# Antibody variants against Killer suppression protein HigA from Pseudomonas

Target sequence: MSLDISYSDKKLRNICEKESVAKRHFPLAVVRTLHRRIDDICAADDLFDLPVTLDFLSRIPPGSFSIALSEGYSALFCAVDQKMPTDVHGNVNWQMVRRIKLVEISRDA

Starting Fv, with each chain numbered sequentially: VH: EVQLVESGGGLVQPGGSLRLSCAASGFTFSIGFMHWVRQAPGKGLEWVASIVTKRGRTYYADSVKGRFTISADTSKNTAYLQMNSLRAEDTAVYYCARGLGLPHQLFFLYWGQGTLVTVSS VL: DIQMTQSPSSLSASVGDRVTITCRASQSISNLLAWYQQKPGKAPKLLIYSASNLQSGVPSRFSGSRSGTDFTLTISSLQPEDFATYYCQQVFDIPFTFGQGTKVEIK

Here is the predicted structure of the unmutated complex.
Amino acid sequence: MSLDISYSDKKLRNICEKESVAKRHFPLAVVRTLHRRIDDICAADDLFDLPVTLDFLSRIPPGSFSIALSEGYSALFCAVDQKMPTDVHGNVNWQMVRRIKLVEISRDA
Amino acid sequence: EVQLVESGGGLVQPGGSLRLSCAASGFTFSIGFMHWVRQAPGKGLEWVASIVTKRGRTYYADSVKGRFTISADTSKNTAYLQMNSLRAEDTAVYYCARGLGLPHQLFFLYWGQGTLVTVSS
Amino acid sequence: DIQMTQSPSSLSASVGDRVTITCRASQSISNLLAWYQQKPGKAPKLLIYSASNLQSGVPSRFSGSRSGTDFTLTISSLQPEDFATYYCQQVFDIPFTFGQGTKVEIK
């Protein structure tokens, strides 16, 4: 039972699914890292199966995290489980999240 | 108190096999990663392998891929490194390591004292 | 593979000196870098994680910083117990490579 990933729009989906599309928007190193991260996510059962550090910043919307890509880029995700798993304090219980959405790919300032 | 104890090191001929164990205590073993890092005598540190203990997902350095197998038994709180087709360059002290709490699990906070593997004719 | 190049490979210093060790990544690794201290016959000890976060129990004379792909470990006033070998490690991508080490010796 793997993580379920969705995309904020068709453009992001195409970037994540097709190297030829992604190369028009980002440097090759970023594209290769992005696709490796997406492949890892699709093969993982939960977020802590990933061999990457997740950045769980307080973000808008709440319940988001980012994954660093090369060249100063990062990918922003949010949890989109139908019934959001939360801890006793009302925070997202990230160990139990099974559905995430890629919101944007951006470069550090 | 977190404790990691490696065992199983020794002298082995090239082409031989050896299984290392890392007995863990003092933390929730079934959450996060366990890691193996090695250090050849007088040399630097080299990451070897990592495992997600709950799901068994594994990651390897290219130098050991296909020859070494990392595994974990959550019922025994123990990680293993099965080393096959050993070569002289595999001679090293082997450490098991455990990372910080999530999400910083790839920064190695706890280390065992190491077990020496010598691959020699 | 991401290569981590440390400099210097060794240095001699006196107690009280300010010591600076650098580590350069062969590509961007964000802030995903650790610093370790290792004494002879001992396992490495984590000093700094995420480039600049001081691990609990590590003396405040240790600090880490980042400028682009250049990372620096600083010991503001070297103490007798700080004579050791120091390693950086990137944890951005597999394989999680270490630098070759910097040996800090008494002058």

All structures and binding effects described here were computed rather than measured.

## CDR-H2 and CDR-L1

The first variant carried heavy-chain R57H, in CDR-H2. The arginine lay against target A43, in a helix, and hydrogen-bonded to its backbone. The mutation was disfavored by the calculation. The complex could not be placed reliably with histidine, which is shorter and usually uncharged and may have been unable to reach the A43 backbone.

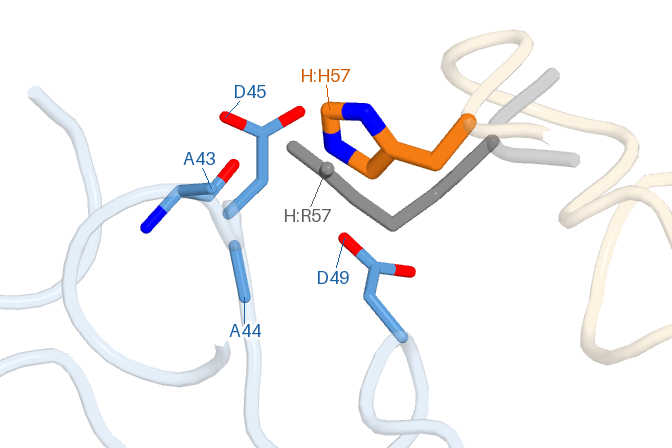
Heavy-chain R57H near target A43, A44, D45 and D49, with the old side chain in gray, the new one in orange and target residues in blue. Only one of the repeated predictions is pictured each time, with dashes for its possible hydrogen bonds; the text goes by what most predictions agree on, which may be fewer bonds.

Light-chain S30R replaced a CDR-L1 serine that only grazed target A68. This variant ranked lower than the starting design, which remained the incumbent. Its binding mode was uncertain. A long, charged side chain may have been hard to accommodate beside this strand of the target, although so faint an original contact offered little explanation.

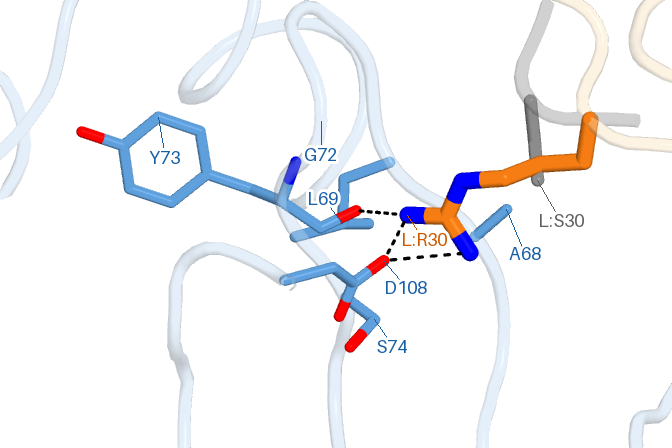
Light-chain S30R with target A68, L69, G72, Y73, S74 and D108.

Heavy-chain R55N altered a CDR-H2 arginine that rested on target D45 and formed a salt bridge with it, while also lying near the like charge of target R98. The mutation was predicted to boost binding, and the variant became the incumbent. N55 stayed against D45 and hydrogen-bonded to both D45 and D49. Nearby, heavy-chain K54 gained a salt bridge to target D46, and heavy-chain R57 lost its packing on A43. A neutral hydrogen-bond donor appeared sufficient for this acidic loop. The cause of the gain was less clear, since K54 now sat close to R98 and the charge repulsion had therefore moved rather than vanished.

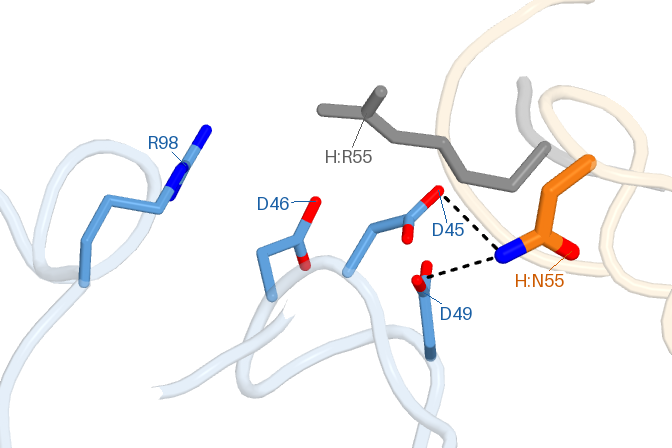
Heavy-chain R55N with target D45, D46, D49 and R98.

## Around the target loop from F48 to T53

In CDR-H3, heavy-chain Q105 hydrogen-bonded to the backbone of target F48, and the next variant carried Q105E. The calculation strongly disfavored it and yielded no dependable arrangement of the complex. Glutamate has nearly the shape of glutamine but lacks the amide hydrogens that can be donated to a backbone carbonyl. It probably forfeited that bond while bringing negative charge to an already acidic loop.

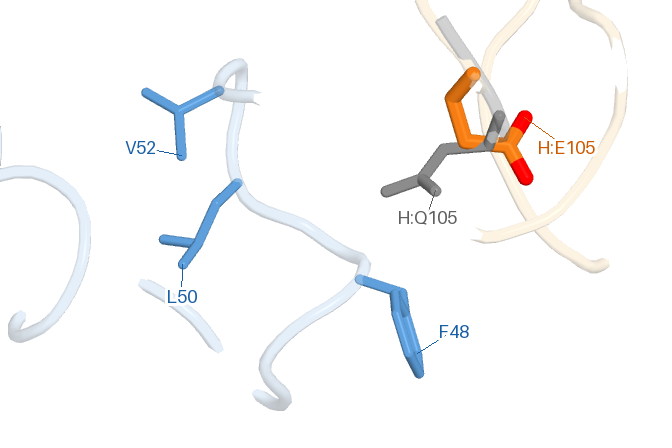
Heavy-chain Q105E with target F48, L50 and V52.

Heavy-chain Y59S in CDR-H2 was combined with light-chain L32I in CDR-L1. In the incumbent, the tyrosine lay against target P51 and the leucine against target T53. The pair ranked far lower, and the model did not settle on a binding mode. Serine would remove the ring that covered P51, and isoleucine, which branches closer to the backbone than leucine, might fit T53 less well. The share of each mutation could not be separated.

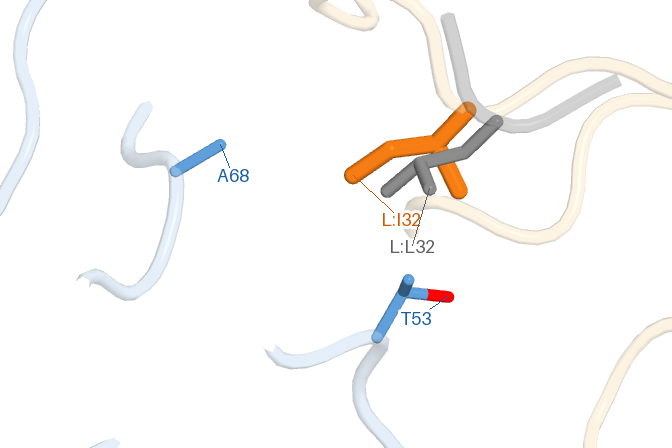
Light-chain L32I, one of the two mutations in this variant, with target T53 and A68.

Heavy-chain L106Y changed a CDR-H3 leucine that nestled against target P51 and V52. It was predicted to diminish binding sharply. No trustworthy contacts could be read from the model, but the leucine had plausibly filled a snug nonpolar space with too little room for a larger, rigid ring and its hydroxyl.

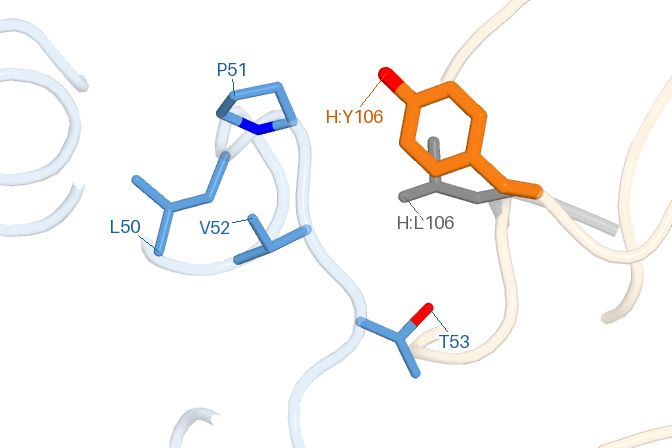
Heavy-chain L106Y with target L50, P51, V52 and T53.

Heavy-chain Y59E returned to the tyrosine on target P51, this time as a single mutation. The variant ranked far below the incumbent, with its position on the target unresolved. Aromatic rings stack well against proline, whereas glutamate offers little nonpolar surface and would bring a negative charge near target D49. Both this result and the earlier serine variant were consistent with a need for the ring.

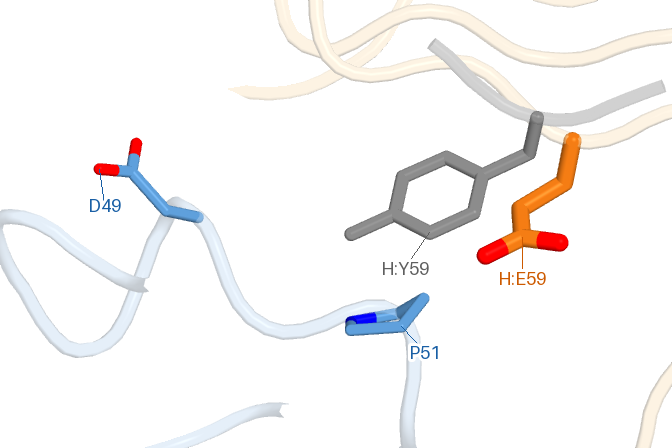
Heavy-chain Y59E with target D49 and P51.

Two adjacent CDR-H3 residues were then changed together by heavy-chain L102E and P103Y. The leucine contacted target F48 and Q95, and the proline contacted target F48 and F56. The combination was heavily disfavored by the calculation, and the Fv had no well-defined placement. Burying a carboxylate against F48 would be costly, and replacing proline could alter the loop's shape, but this variant alone did not show which mattered.

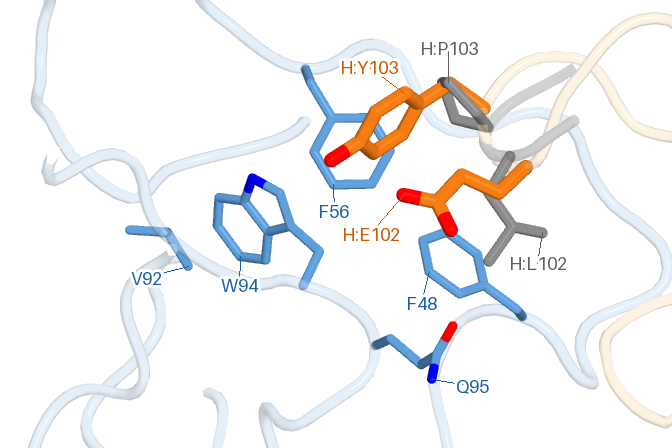
Heavy-chain L102E and P103Y with target F48, F56, V92, W94 and Q95.

Heavy-chain F33H affected a CDR-H1 phenylalanine seated on target D49 and L50. A large drop in binding was predicted, and the R55N design remained the incumbent. The resulting geometry was too uncertain to interpret. Histidine retains a flat ring but is smaller and more polar, so it probably made a poor substitute against L50.

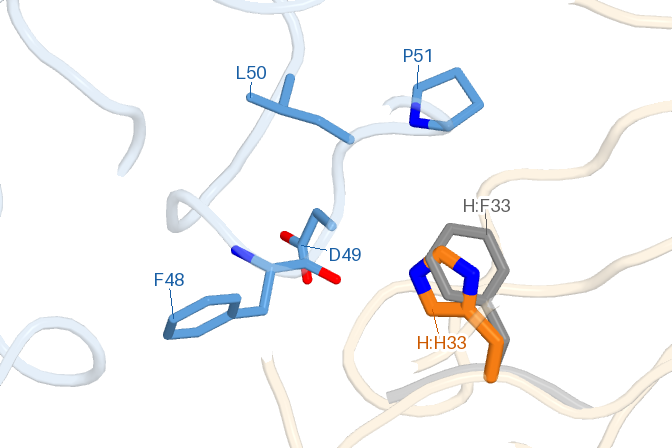
Heavy-chain F33H, with the variant superimposed on the earlier design's pose, beside target F48, D49, L50 and P51.

## The N-terminal ends of CDR-H1 and CDR-L1

Heavy-chain S30N involved a CDR-H1 serine with no persistent contact to the target. The ranking was essentially unchanged, and the mutation was not kept. Asparagine also made no lasting contact, as might be expected outside the interface. The salt bridge from heavy-chain K54 to target D46 disappeared, which suggested that it contributed little.

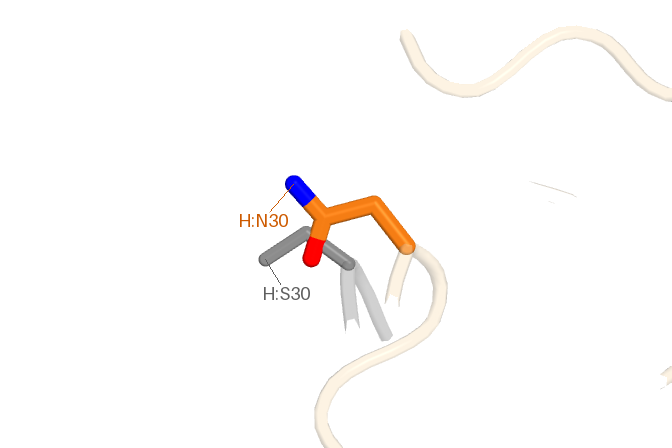
Heavy-chain S30N, with no target residue close enough to be drawn.

Light-chain S28D likewise changed a serine without a stable target contact, here in CDR-L1. The calculation strongly favored this variant, which became the incumbent. D28 packed against target S70 and E71 and hydrogen-bonded to the backbone of E71 and G72, while heavy-chain R57 regained its packing on A43. A carboxylate is a good acceptor for backbone amides exposed where a strand turns into a loop. That new anchor probably outweighed any repulsion from the E71 side chain.

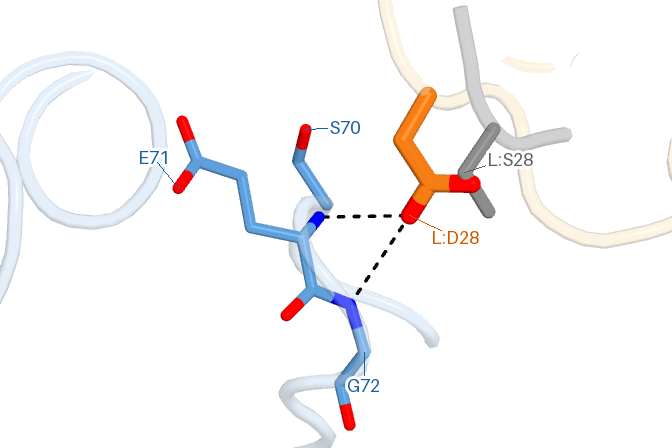
Light-chain S28D with target S70, E71 and G72.

## CDR-H3, CDR-L3 and CDR-H2

The next variant paired heavy-chain P103Y with light-chain D93F. The proline lay against target F48 and F56, and the CDR-L3 aspartate formed salt bridges with target R36 and R37. The pair ranked higher and was carried forward with R55N and S28D. Y103 preserved the contacts with F48 and F56, while F93 lay across T33, R36 and R37 of the target helix. Light-chain I94 gained a backbone hydrogen bond to R36, and light-chain D28 lost its bond to G72.

Exposed salt bridges often yield little net energy, and an aromatic ring against the long arginine side chains may have more than replaced them. Neither mutation was tested alone, so neither could be given the credit. The tolerance of Y103 here did point to L102E as the likelier problem in the earlier pair, although the backgrounds differed.

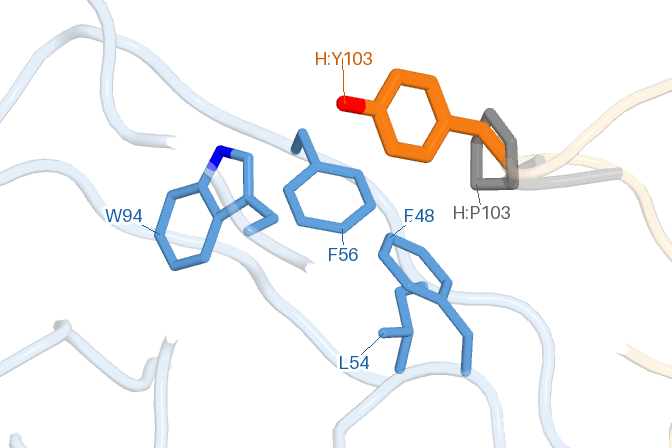
Heavy-chain P103Y, one of the two mutations in this variant, with target F48, L54, F56 and W94.

Light-chain F96Y added a hydroxyl to a CDR-L3 ring that made only glancing contact with target P51 in the incumbent. The calculation showed no clear preference, so F96 was retained. Y96 hydrogen-bonded to the P51 backbone, but heavy-chain L106 and light-chain I94 both lost their packing on that proline. The polar gain and the nonpolar losses may have cancelled.

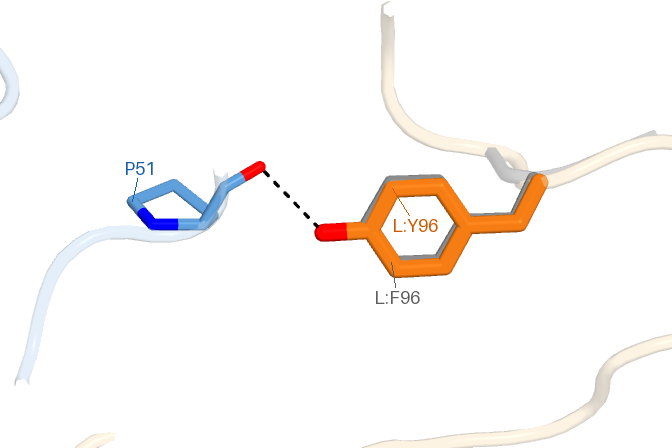
Light-chain F96Y with target P51.

Heavy-chain N55R restored the original arginine in place of the asparagine that hydrogen-bonded to target D45 and D49. The variant ranked about level with the incumbent and was not adopted. R55 packed on D45 and formed salt bridges with D45, D46 and D49, but again lay near target R98. Heavy-chain K54 lost both its bridge to D46 and its proximity to R98, so the two basic residues seemed largely to have traded roles. The earlier advantage of asparagine did not recur in this background, and the contacts did not establish why.

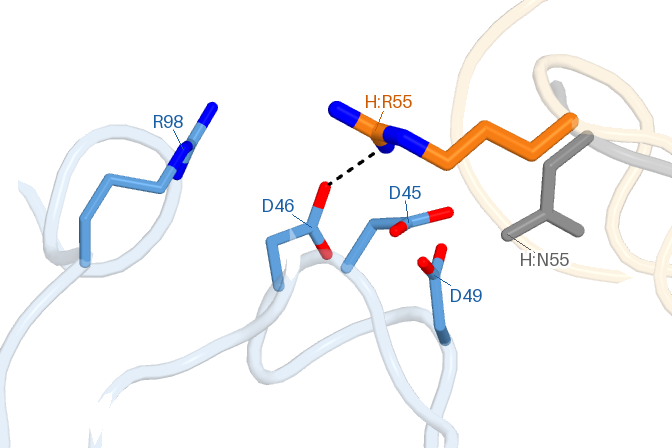
Heavy-chain N55R with target D45, D46, D49 and R98.

Heavy-chain L102P shortened the CDR-H3 side chain that touched target F48 and Q95. Predicted binding hardly moved, and the leucine stayed. P102 kept the contact with F48 but not with Q95, while heavy-chain I31 came to rest against both. The bridge from heavy-chain K54 to D46 was again lost. Unlike glutamate, proline kept this site nonpolar, and I31 may have made up for its shorter reach.

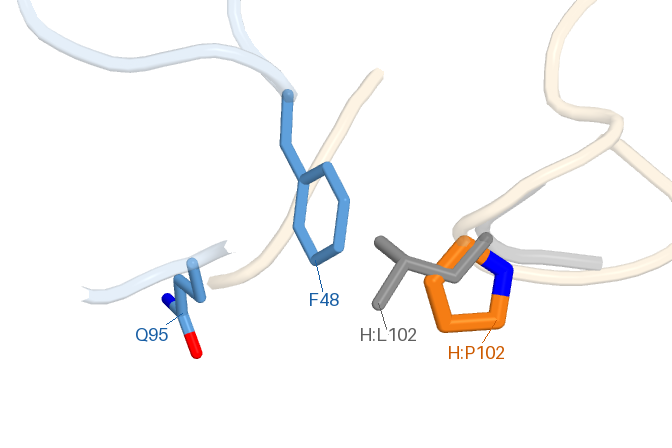
Heavy-chain L102P with target F48 and Q95.

Heavy-chain N55Y placed an aromatic ring where asparagine bonded to target D45 and D49. It was neither favored nor disfavored to any clear degree, leaving the incumbent in place. Y55 spread over D45, D46 and D49 and hydrogen-bonded to D46, which lost its salt bridge with heavy-chain K54. This loop thus appeared to accept quite different side chains, each of them able to donate a hydrogen bond.

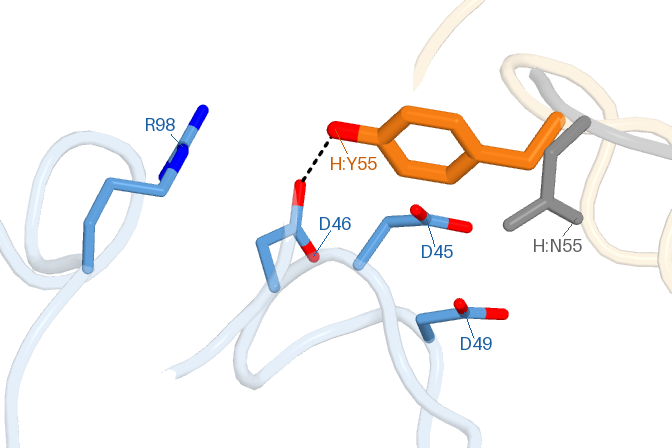
Heavy-chain N55Y with target D45, D46, D49 and R98.

## The interface as a whole

The best design carried heavy-chain R55N and P103Y with light-chain S28D and D93F. It ranked far higher than the starting Fv, and its interface was predicted with confidence.

Final sequence: VH: EVQLVESGGGLVQPGGSLRLSCAASGFTFSIGFMHWVRQAPGKGLEWVASIVTKNGRTYYADSVKGRFTISADTSKNTAYLQMNSLRAEDTAVYYCARGLGLYHQLFFLYWGQGTLVTVSS VL: DIQMTQSPSSLSASVGDRVTITCRASQDISNLLAWYQQKPGKAPKLLIYSASNLQSGVPSRFSGSRSGTDFTLTISSLQPEDFATYYCQQVFFIPFTFGQGTKVEIK

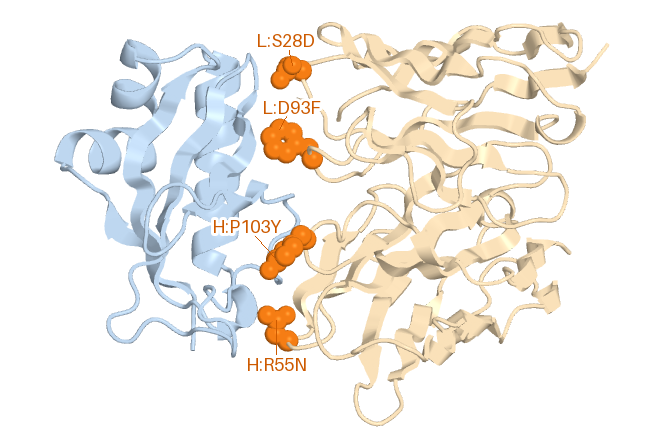
The whole final complex, with the target in pale blue, the binder in pale orange and side chains that differ from the start as orange spheres.

The predictions favored a close, largely nonpolar fit around the target loop from F48 to T53. That meant aromatic rings at heavy-chain 33 and 59 against L50 and P51, leucine at heavy-chain 106 against P51 and V52, and leucine or proline at heavy-chain 102 against F48. Tyrosine at heavy-chain 103 was accommodated by F48 and F56, and leucine at light-chain 32 covered T53.

Around this core, the calculation favored side chains that could bond to the target backbone: arginine at heavy-chain 57 for A43, glutamine at heavy-chain 105 for F48 and aspartate at light-chain 28 for E71, which gave the largest predicted gain. The acidic patch of D45, D46 and D49 accepted asparagine, arginine or tyrosine at heavy-chain 55 in the final background. Light-chain F92 spanned T33, A68 and S70, and the helix bearing R36 and R37 accepted phenylalanine at light-chain 93, tested only together with heavy-chain P103Y.

The predictions argued against glutamate facing the F48 to P51 segment, smaller or more polar replacements for heavy-chain F33 and Y59, a bulky ring at heavy-chain 106, histidine at heavy-chain 57 and arginine at light-chain 30. Added hydrogen bonds or salt bridges brought no clear predicted benefit when they came at the expense of existing contacts.